Engineer: The target is 8-oxo-dGTP diphosphatase: MAKKYIRVVGAVIEDDNNFILCAQRPEGKNLALKWEFPGGKIEEGETPDEALKRELVEEMTLDISIGEKITTTEYEYDFGIVELTTYYAKILAGEIELLEHVQMKWVDPAEIDKLDWAPADIPAIGIIKRKSGNRV

The starting minibinder is: MTAEERRLRRFGRRLQRVAEALVRRLLREGASPEEVEEEIFEFFASYFRMLPKRYSEALLEDLYRDMARAMGELFGLRRSRWEELRERWRR

Co-folded model of the target and the binder:
Amino acid sequence: MAKKYIRVVGAVIEDDNNFILCAQRPEGKNLALKWEFPGGKIEEGETPDEALKRELVEEMTLDISIGEKITTTEYEYDFGIVELTTYYAKILAGEIELLEHVQMKWVDPAEIDKLDWAPADIPAIGIIKRKSGNRV
Amino acid sequence: MTAEERRLRRFGRRLQRVAEALVRRLLREGASPEEVEEEIFEFFASYFRMLPKRYSEALLEDLYRDMARAMGELFGLRRSRWEELRERWRR
């Protein structure tokens, strides 16, 4: 039997200094304590943008604008194949509350690879670091 | 209350918290009461349009009324403006 296929979106939220909001997954779930970009599964009938806006309200009480797509990565975990699509984003409104994650950090993109990332998020990290090096 | 109903109500409470932060920011930036009302109206309309149509009309009406009551109590928005919101998200 083929593993289930999970379509996921993630928001690479930048502040005014281009620092990136990174979040740590809770214990007791797949990829416990790994770092990820906030987001979640695309549900039936949702566009990727709609899913991402819903997830940020649900997870952090944030309204975001969604910008450029970064990449789409497919990674095979024991629990299924995850297709993660990441987008740059900015906060439009809200004050961050950690309703699902155990912690968060605003991270200099030059240092973003220092966190213990979930594997599916890693390809986006390389792109983010490369783009930050071009900003100087 | 079903799991789906609990999820929708939780989403509404979280959306209200975003709206509260939005109002505070707009007021800090010097927006008029009328500008705040229109921004909040459009903010909620954008999210209501995203809600799955499979939710019962009774459940969506309850969510609408809860949010209208809360925003009216906090920011003085008239209940009649929220009827306009309900009509717009149905399109």

Analyst: All structures and outcomes here are unverified predictions, computed rather than measured.

Engineer: The first round changes the binder by Val18→Ile + Phe43→Met + Pro52→Ala + Trp82→Ala. Val18 touches target Thr61, Leu62, Asp63 and Ala93, Phe43 touches Asp63, and the others make no steady contact. Does the predicted hold change?

Analyst: Yes, it is predicted to hold better, and this becomes the reference. Ile18 trades target Asp63 for Val57 and Gly94, Met43 keeps Asp63, and binder Lys53 gains a salt bridge to target Glu50. Isoleucine may fill its patch better, though no change is isolated.

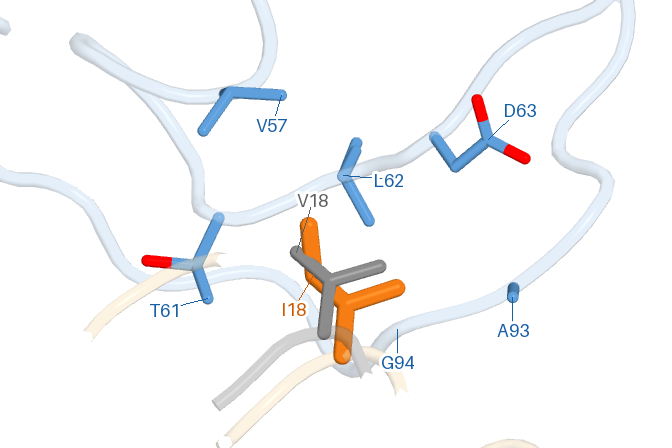
Val18→Ile near target Val57, Thr61 and Gly94, with the old side chain gray, the new orange and target residues blue. Each close-up shows one of several predicted models, with close polar atoms joined by dashes; the text goes by what most predictions agree on, which may be fewer bonds.

Engineer: Does Arg17→Lys + Ile18→Val + Ala52→Pro + Leu74→Lys weaken or strengthen modelled binding? Arg17 pairs with target Glu97, while Ala52 and Leu74 lack steady contacts.

Analyst: It weakens predicted binding. Lys17 keeps the salt bridge, but Val18 gives up target Val57 and Gly94, and binder Arg54 loses target Glu46. Undoing the earlier changes may contribute.

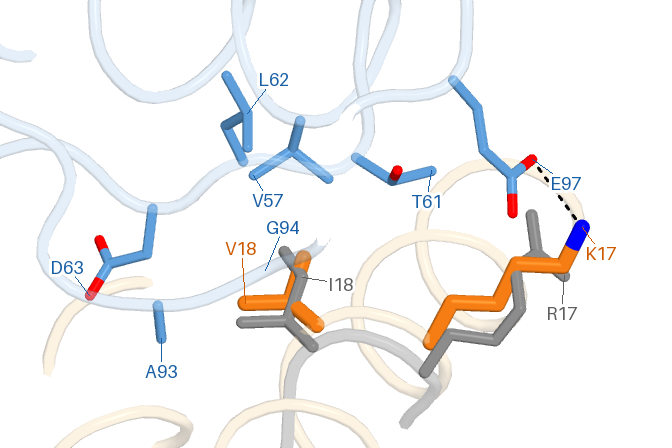
Ile18→Val and Arg17→Lys near target Val57, Gly94 and Glu97.

Engineer: Would Arg14→Lys + Phe44→Ala + Tyr47→His + Arg88→Tyr be predicted to bind less well? Arg14 touches target Val57, Thr61 and Leu99 and hydrogen-bonds to Glu58's backbone. Tyr47 lies against target Lys53 and Val57 and hydrogen-bonds to Asp63. The others have no steady partner.

Analyst: No, about as well in the prediction, so the reference stays. Lys14 loses target Leu99 and His47 loses Val57, but both hydrogen bonds survive, which may explain the tolerance.

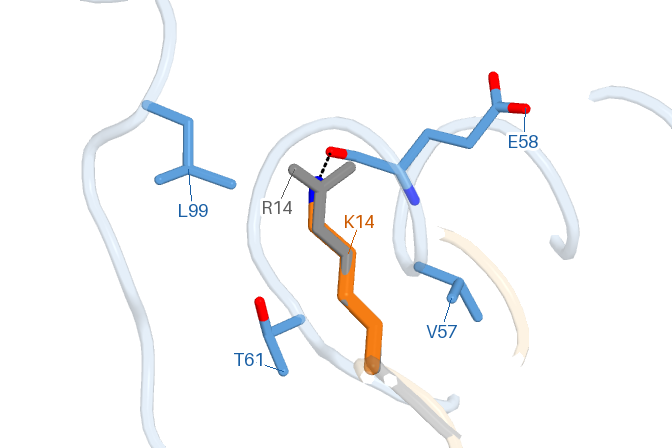
Arg14→Lys near target Glu58 and Leu99.

Engineer: Is Phe11→Met + Arg24→Ile + Met50→Gln expected to enhance or reduce affinity? Phe11 covers target Arg54, Val57 and Glu58, Arg24 pairs with Glu95, and Met50 touches target Glu50 and Lys53.

Analyst: It is expected to do neither, and is not kept. Met11 retains only target Val57, Gln50 only Glu50, and Ile24 nothing steady. The lost contacts seem dispensable here.

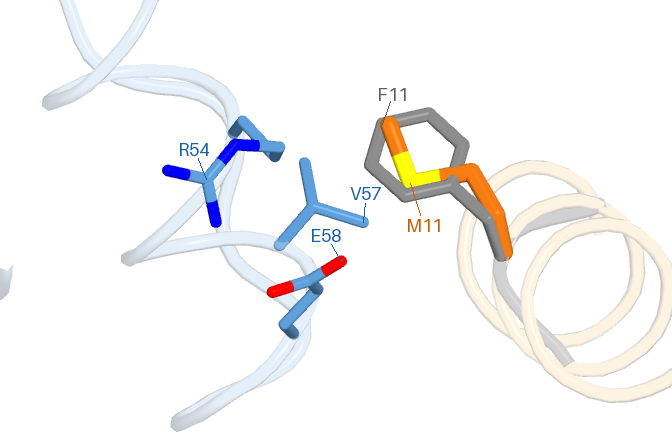
Phe11→Met near target Arg54, Val57 and Glu58.

Engineer: Which way does computed affinity move with Arg7→Ser + Phe11→Arg + Tyr47→Phe? Arg7 forms salt bridges with target Glu43 and Glu58, despite sitting near target Arg54.

Analyst: Sharply downward in the prediction, with no reliable placement of the binder. Serine lacks the charge, phenylalanine lacks the hydroxyl for target Asp63, and Arg11 could repel target Arg54. Any could matter.

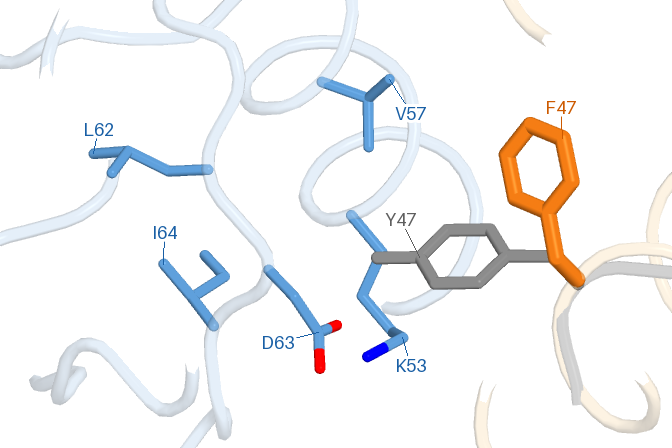
Tyr47→Phe, overlaid on the earlier pose, near target Val57 and Asp63.

Engineer: If we swap in Arg10→Lys + Arg65→Asp + Arg90→Lys, where no old residue steadily touches the target, does the predicted hold differ?

Analyst: Yes, it is modelled to hold better, and this is the new reference. The replacements make no steady target contact either, so contacts don't explain the gain.

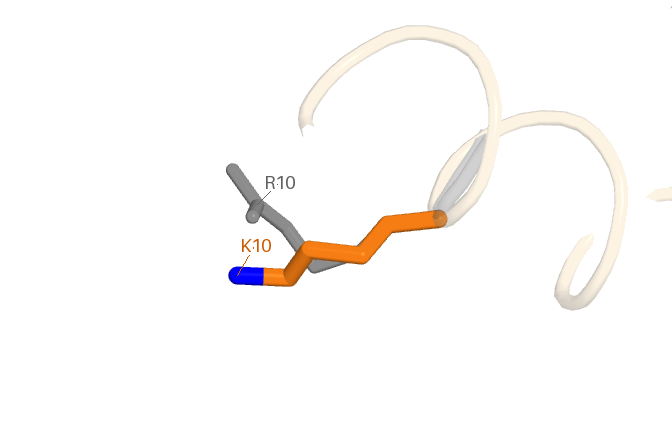
Arg10→Lys, with no target residue close enough to draw.

Engineer: Does Arg7→Glu + Phe11→Val + Arg14→Val + Arg24→Met weaken or strengthen modelled binding? Arg14 now rests against target Val57, Glu58 and Leu99, and the others sit as before.

Analyst: It greatly weakens predicted binding. Glu7 faces the like charge of target Glu58, Val11 and Met24 lose contact, and Val14 reaches only Val57 and Thr61. Repulsion and shorter side chains probably compound each other.

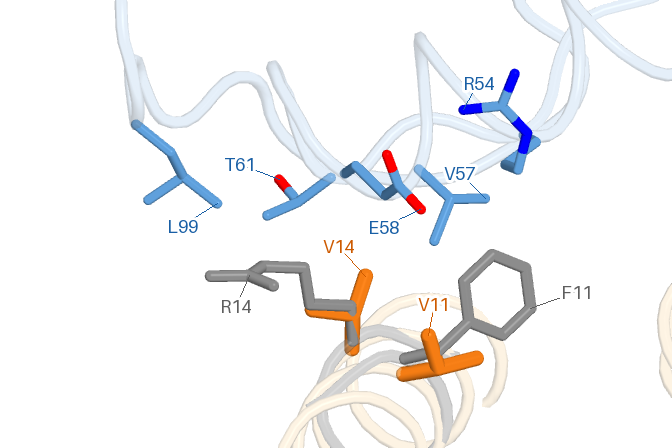
Arg14→Val and Phe11→Val near target Val57, Glu58 and Leu99.

Engineer: Would Phe11→Trp + Arg17→Gln + Tyr47→Glu be expected to bind less well? These residues currently meet target Val57, Glu97 and Asp63, respectively.

Analyst: Yes, far less well, by prediction. Trp11 loses target Arg54, Gln17 exchanges its salt bridge for a hydrogen bond, and Glu47 puts negative charge beside Asp63. That repulsion is a plausible cause, especially as neutral histidine was tolerated there.

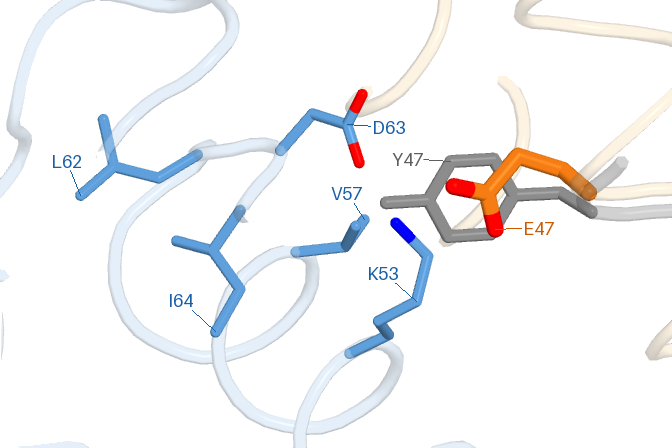
Tyr47→Glu near target Lys53 and Asp63.

Engineer: What is expected of Phe11→Leu + Ile18→Val + Arg54→Gln? Phe11 and Ile18 share target Val57. Binder Arg54 pairs with target Glu43 and Glu46 and hydrogen-bonds to Glu44's backbone.

Analyst: Affinity is expected to fall. Gln54 hydrogen-bonds to target Glu43 but forms no salt bridge, and Val18 again loses Val57 and Gly94. Leu11 keeps only Val57, as the tolerated methionine did, so the other changes look likelier causes.

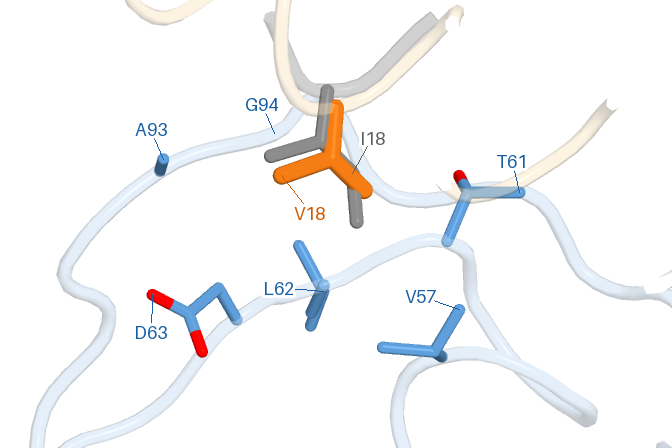
Ile18→Val near target Val57, Thr61 and Gly94.

Engineer: Where does predicted affinity go with Ala21→Gly + Leu22→Gly + Arg25→Pro? Ala21 touches target Gly94 and Glu95, Leu22 touches Ala93, and Arg25 hydrogen-bonds to Leu92's backbone.

Analyst: Steeply downward in the model. All these contacts vanish, along with binder Arg24's salt bridge. Glycine and proline also tend to destabilize helices, which could loosen this end of the first helix.

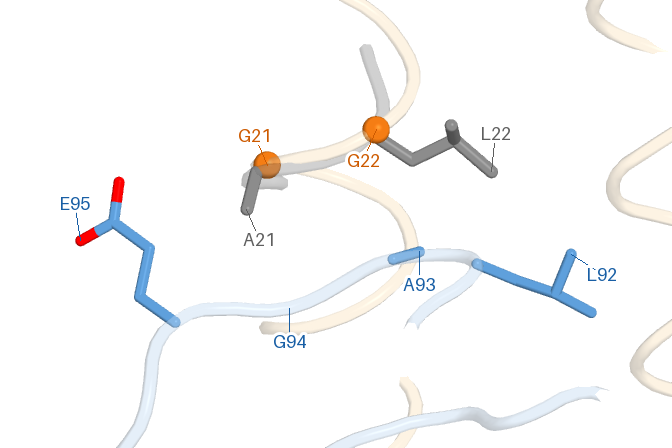
Ala21→Gly and Leu22→Gly near target Ala93, Gly94 and Glu95.

Engineer: With Arg7→Gly + Arg14→Phe + Arg17→Tyr + Lys53→His, is the binder expected to hold differently? The old residues all meet target glutamates: Glu43, Glu58, Glu97 and Glu50.

Analyst: Yes, it is predicted to lose much of its hold, leaving its position uncertain. Stripping so much positive charge from opposite an acidic surface is the likely reason.

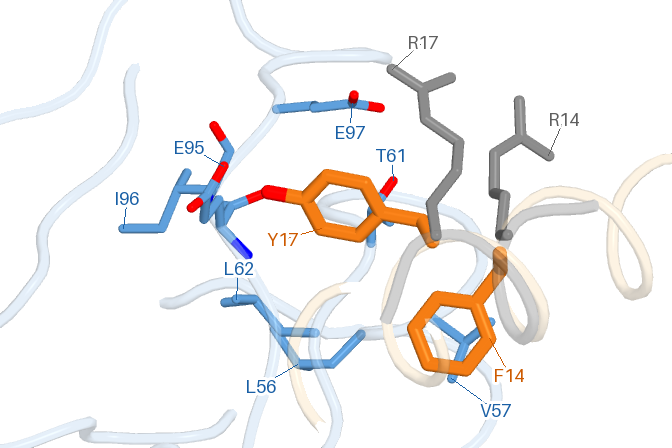
Arg14→Phe and Arg17→Tyr, overlaid on the earlier pose, near target Val57, Thr61 and Glu97.

Engineer: Does Arg7→Lys + Arg14→Asn + Ile18→Gln + Arg54→Lys weaken or strengthen computed binding? Arg7 and binder Arg54 share target Glu43, while Arg14 and Ile18 share Val57.

Analyst: Predicted binding weakens greatly, and no dependable arrangement emerges. The lysines preserve charge, so the trouble may be polar amides at a nonpolar patch, or lysine's poorer ability to bridge several carboxylates.

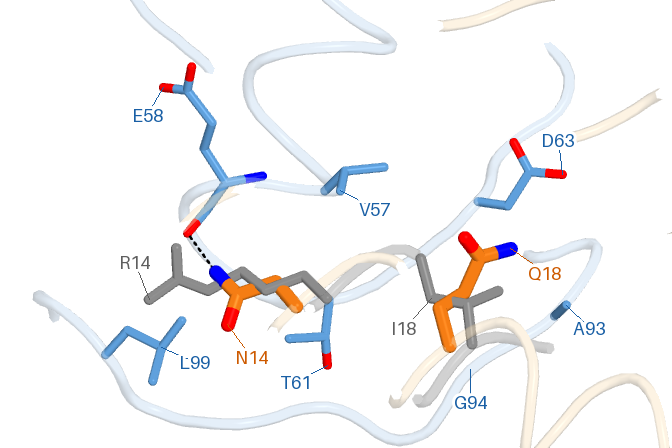
Ile18→Gln and Arg14→Asn near target Val57, Thr61 and Ala93.

Engineer: Would Arg7→Ile + Phe11→Trp + Arg17→Glu be predicted to bind less well? The arginines pair with target Glu43, Glu58 and Glu97, and Phe11 lies over Val57.

Analyst: Yes, the prediction is weaker binding. Trp11 keeps phenylalanine's partners this time, but Ile7 makes no steady contact and Glu17 sits near target Glu97. That points toward lost attraction and added repulsion.

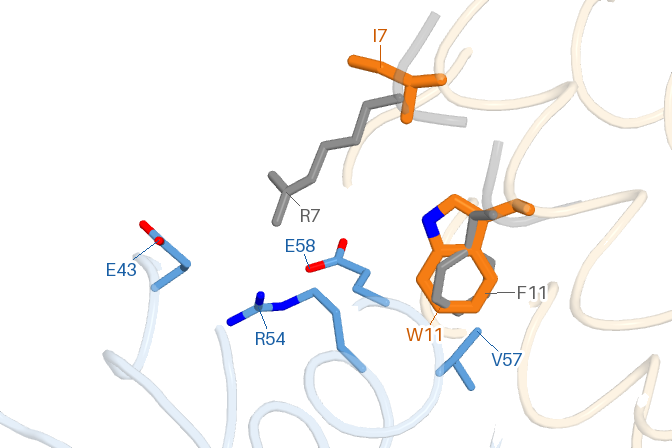
Phe11→Trp and Arg7→Ile near target Glu43, Arg54 and Glu58.

Engineer: Is Arg7→Glu + Phe11→Arg + Leu22→Val + Met50→His expected to enhance or reduce affinity? The old contacts include target Glu58, Val57, Ala93 and Glu50, respectively.

Analyst: A large reduction is expected, with the binding geometry unresolved. Glu7 and Arg11 each appeared in another heavy loss, and both could face like charges, but neither is tested alone.

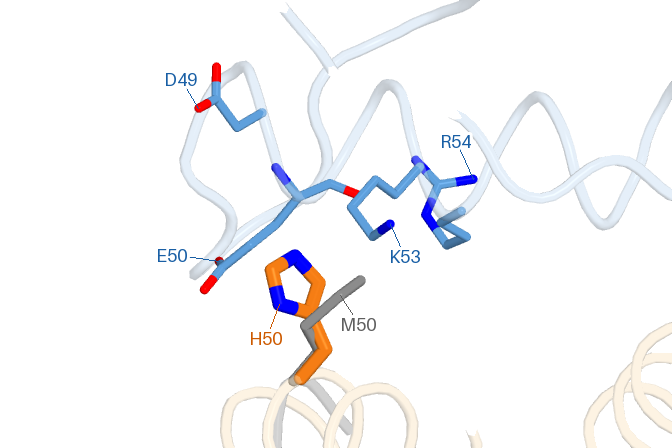
Met50→His, overlaid on the earlier pose, near target Glu50 and Lys53.

Engineer: Which direction does modelled affinity take with Ile18→Val + Leu22→Phe + Arg25→Met + Lys53→Glu? Ile18, Leu22 and Arg25 line the target's Leu92 to Gly94 stretch, and binder Lys53 pairs with target Glu50.

Analyst: Far downward, as computed, without a trustworthy pose. Earlier Val18 variants suffered less, suggesting extra costs from Glu53 repelling target Glu50, a bulky Phe22, or the missing Arg25 hydrogen bond.

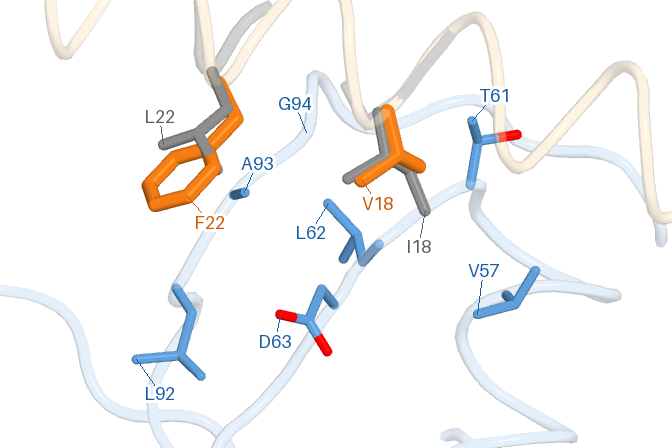
Ile18→Val and Leu22→Phe, overlaid on the earlier pose, near target Leu92, Ala93 and Gly94.

Engineer: If we swap in Arg17→Ile + Ile18→Trp + Lys53→Arg, is the expected hold different? Arg17 and binder Lys53 pair with target Glu97 and Glu50, and Ile18 nestles between Val57 and Gly94.

Analyst: Yes, the predicted hold is much weaker, and the binder cannot be placed with confidence. Tryptophan may be too large for isoleucine's niche, and Ile17 cannot form a salt bridge.

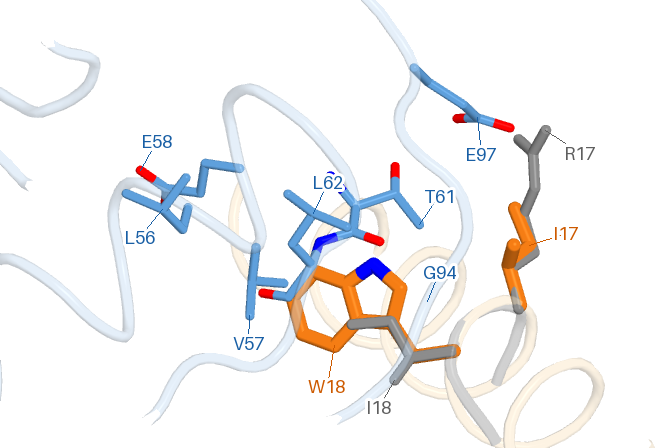
Ile18→Trp and Arg17→Ile, overlaid on the earlier pose, near target Val57, Gly94 and Glu97.

Engineer: Which design comes out best?

Analyst: The sixth round's, carrying Val18→Ile + Phe43→Met + Pro52→Ala + Trp82→Ala + Arg10→Lys + Arg65→Asp + Arg90→Lys. It is predicted to bind far better than the start, with a confidently modelled interface: MTAEERRLRKFGRRLQRIAEALVRRLLREGASPEEVEEEIFEMFASYFRMLAKRYSEALLEDLYDDMARAMGELFGLRRSRAEELRERWKR

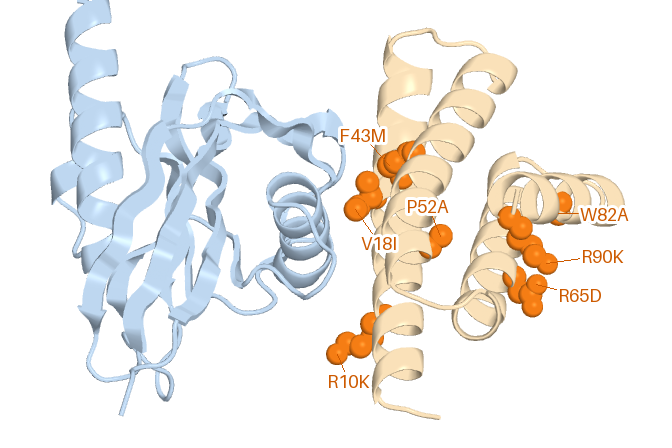
The final complex, target pale blue and binder pale orange, with side chains that differ from the start as orange spheres.

Engineer: What does this target want from a binder?

Analyst: The predictions favor a nonpolar center ringed by positive charge, although every round combines changes. Binder position 18 suits isoleucine, spanning target Val57 to Gly94. Position 11 suits phenylalanine or methionine, with Leu15, Ala21 and Leu22 extending the nonpolar face.

Around it, they favor binder Arg7, Arg17, Lys53 and Arg54 opposite target Glu43, Glu46, Glu50, Glu58 and Glu97. Position 14 takes a long basic side chain, and 47 a hydrogen-bonding ring, tyrosine or histidine, for target Asp63.

They disfavor acids at binder positions 7, 17, 47 and 53, arginine at 11, smaller, polar or bulky replacements at 18, and glycine or proline in the contacting helix.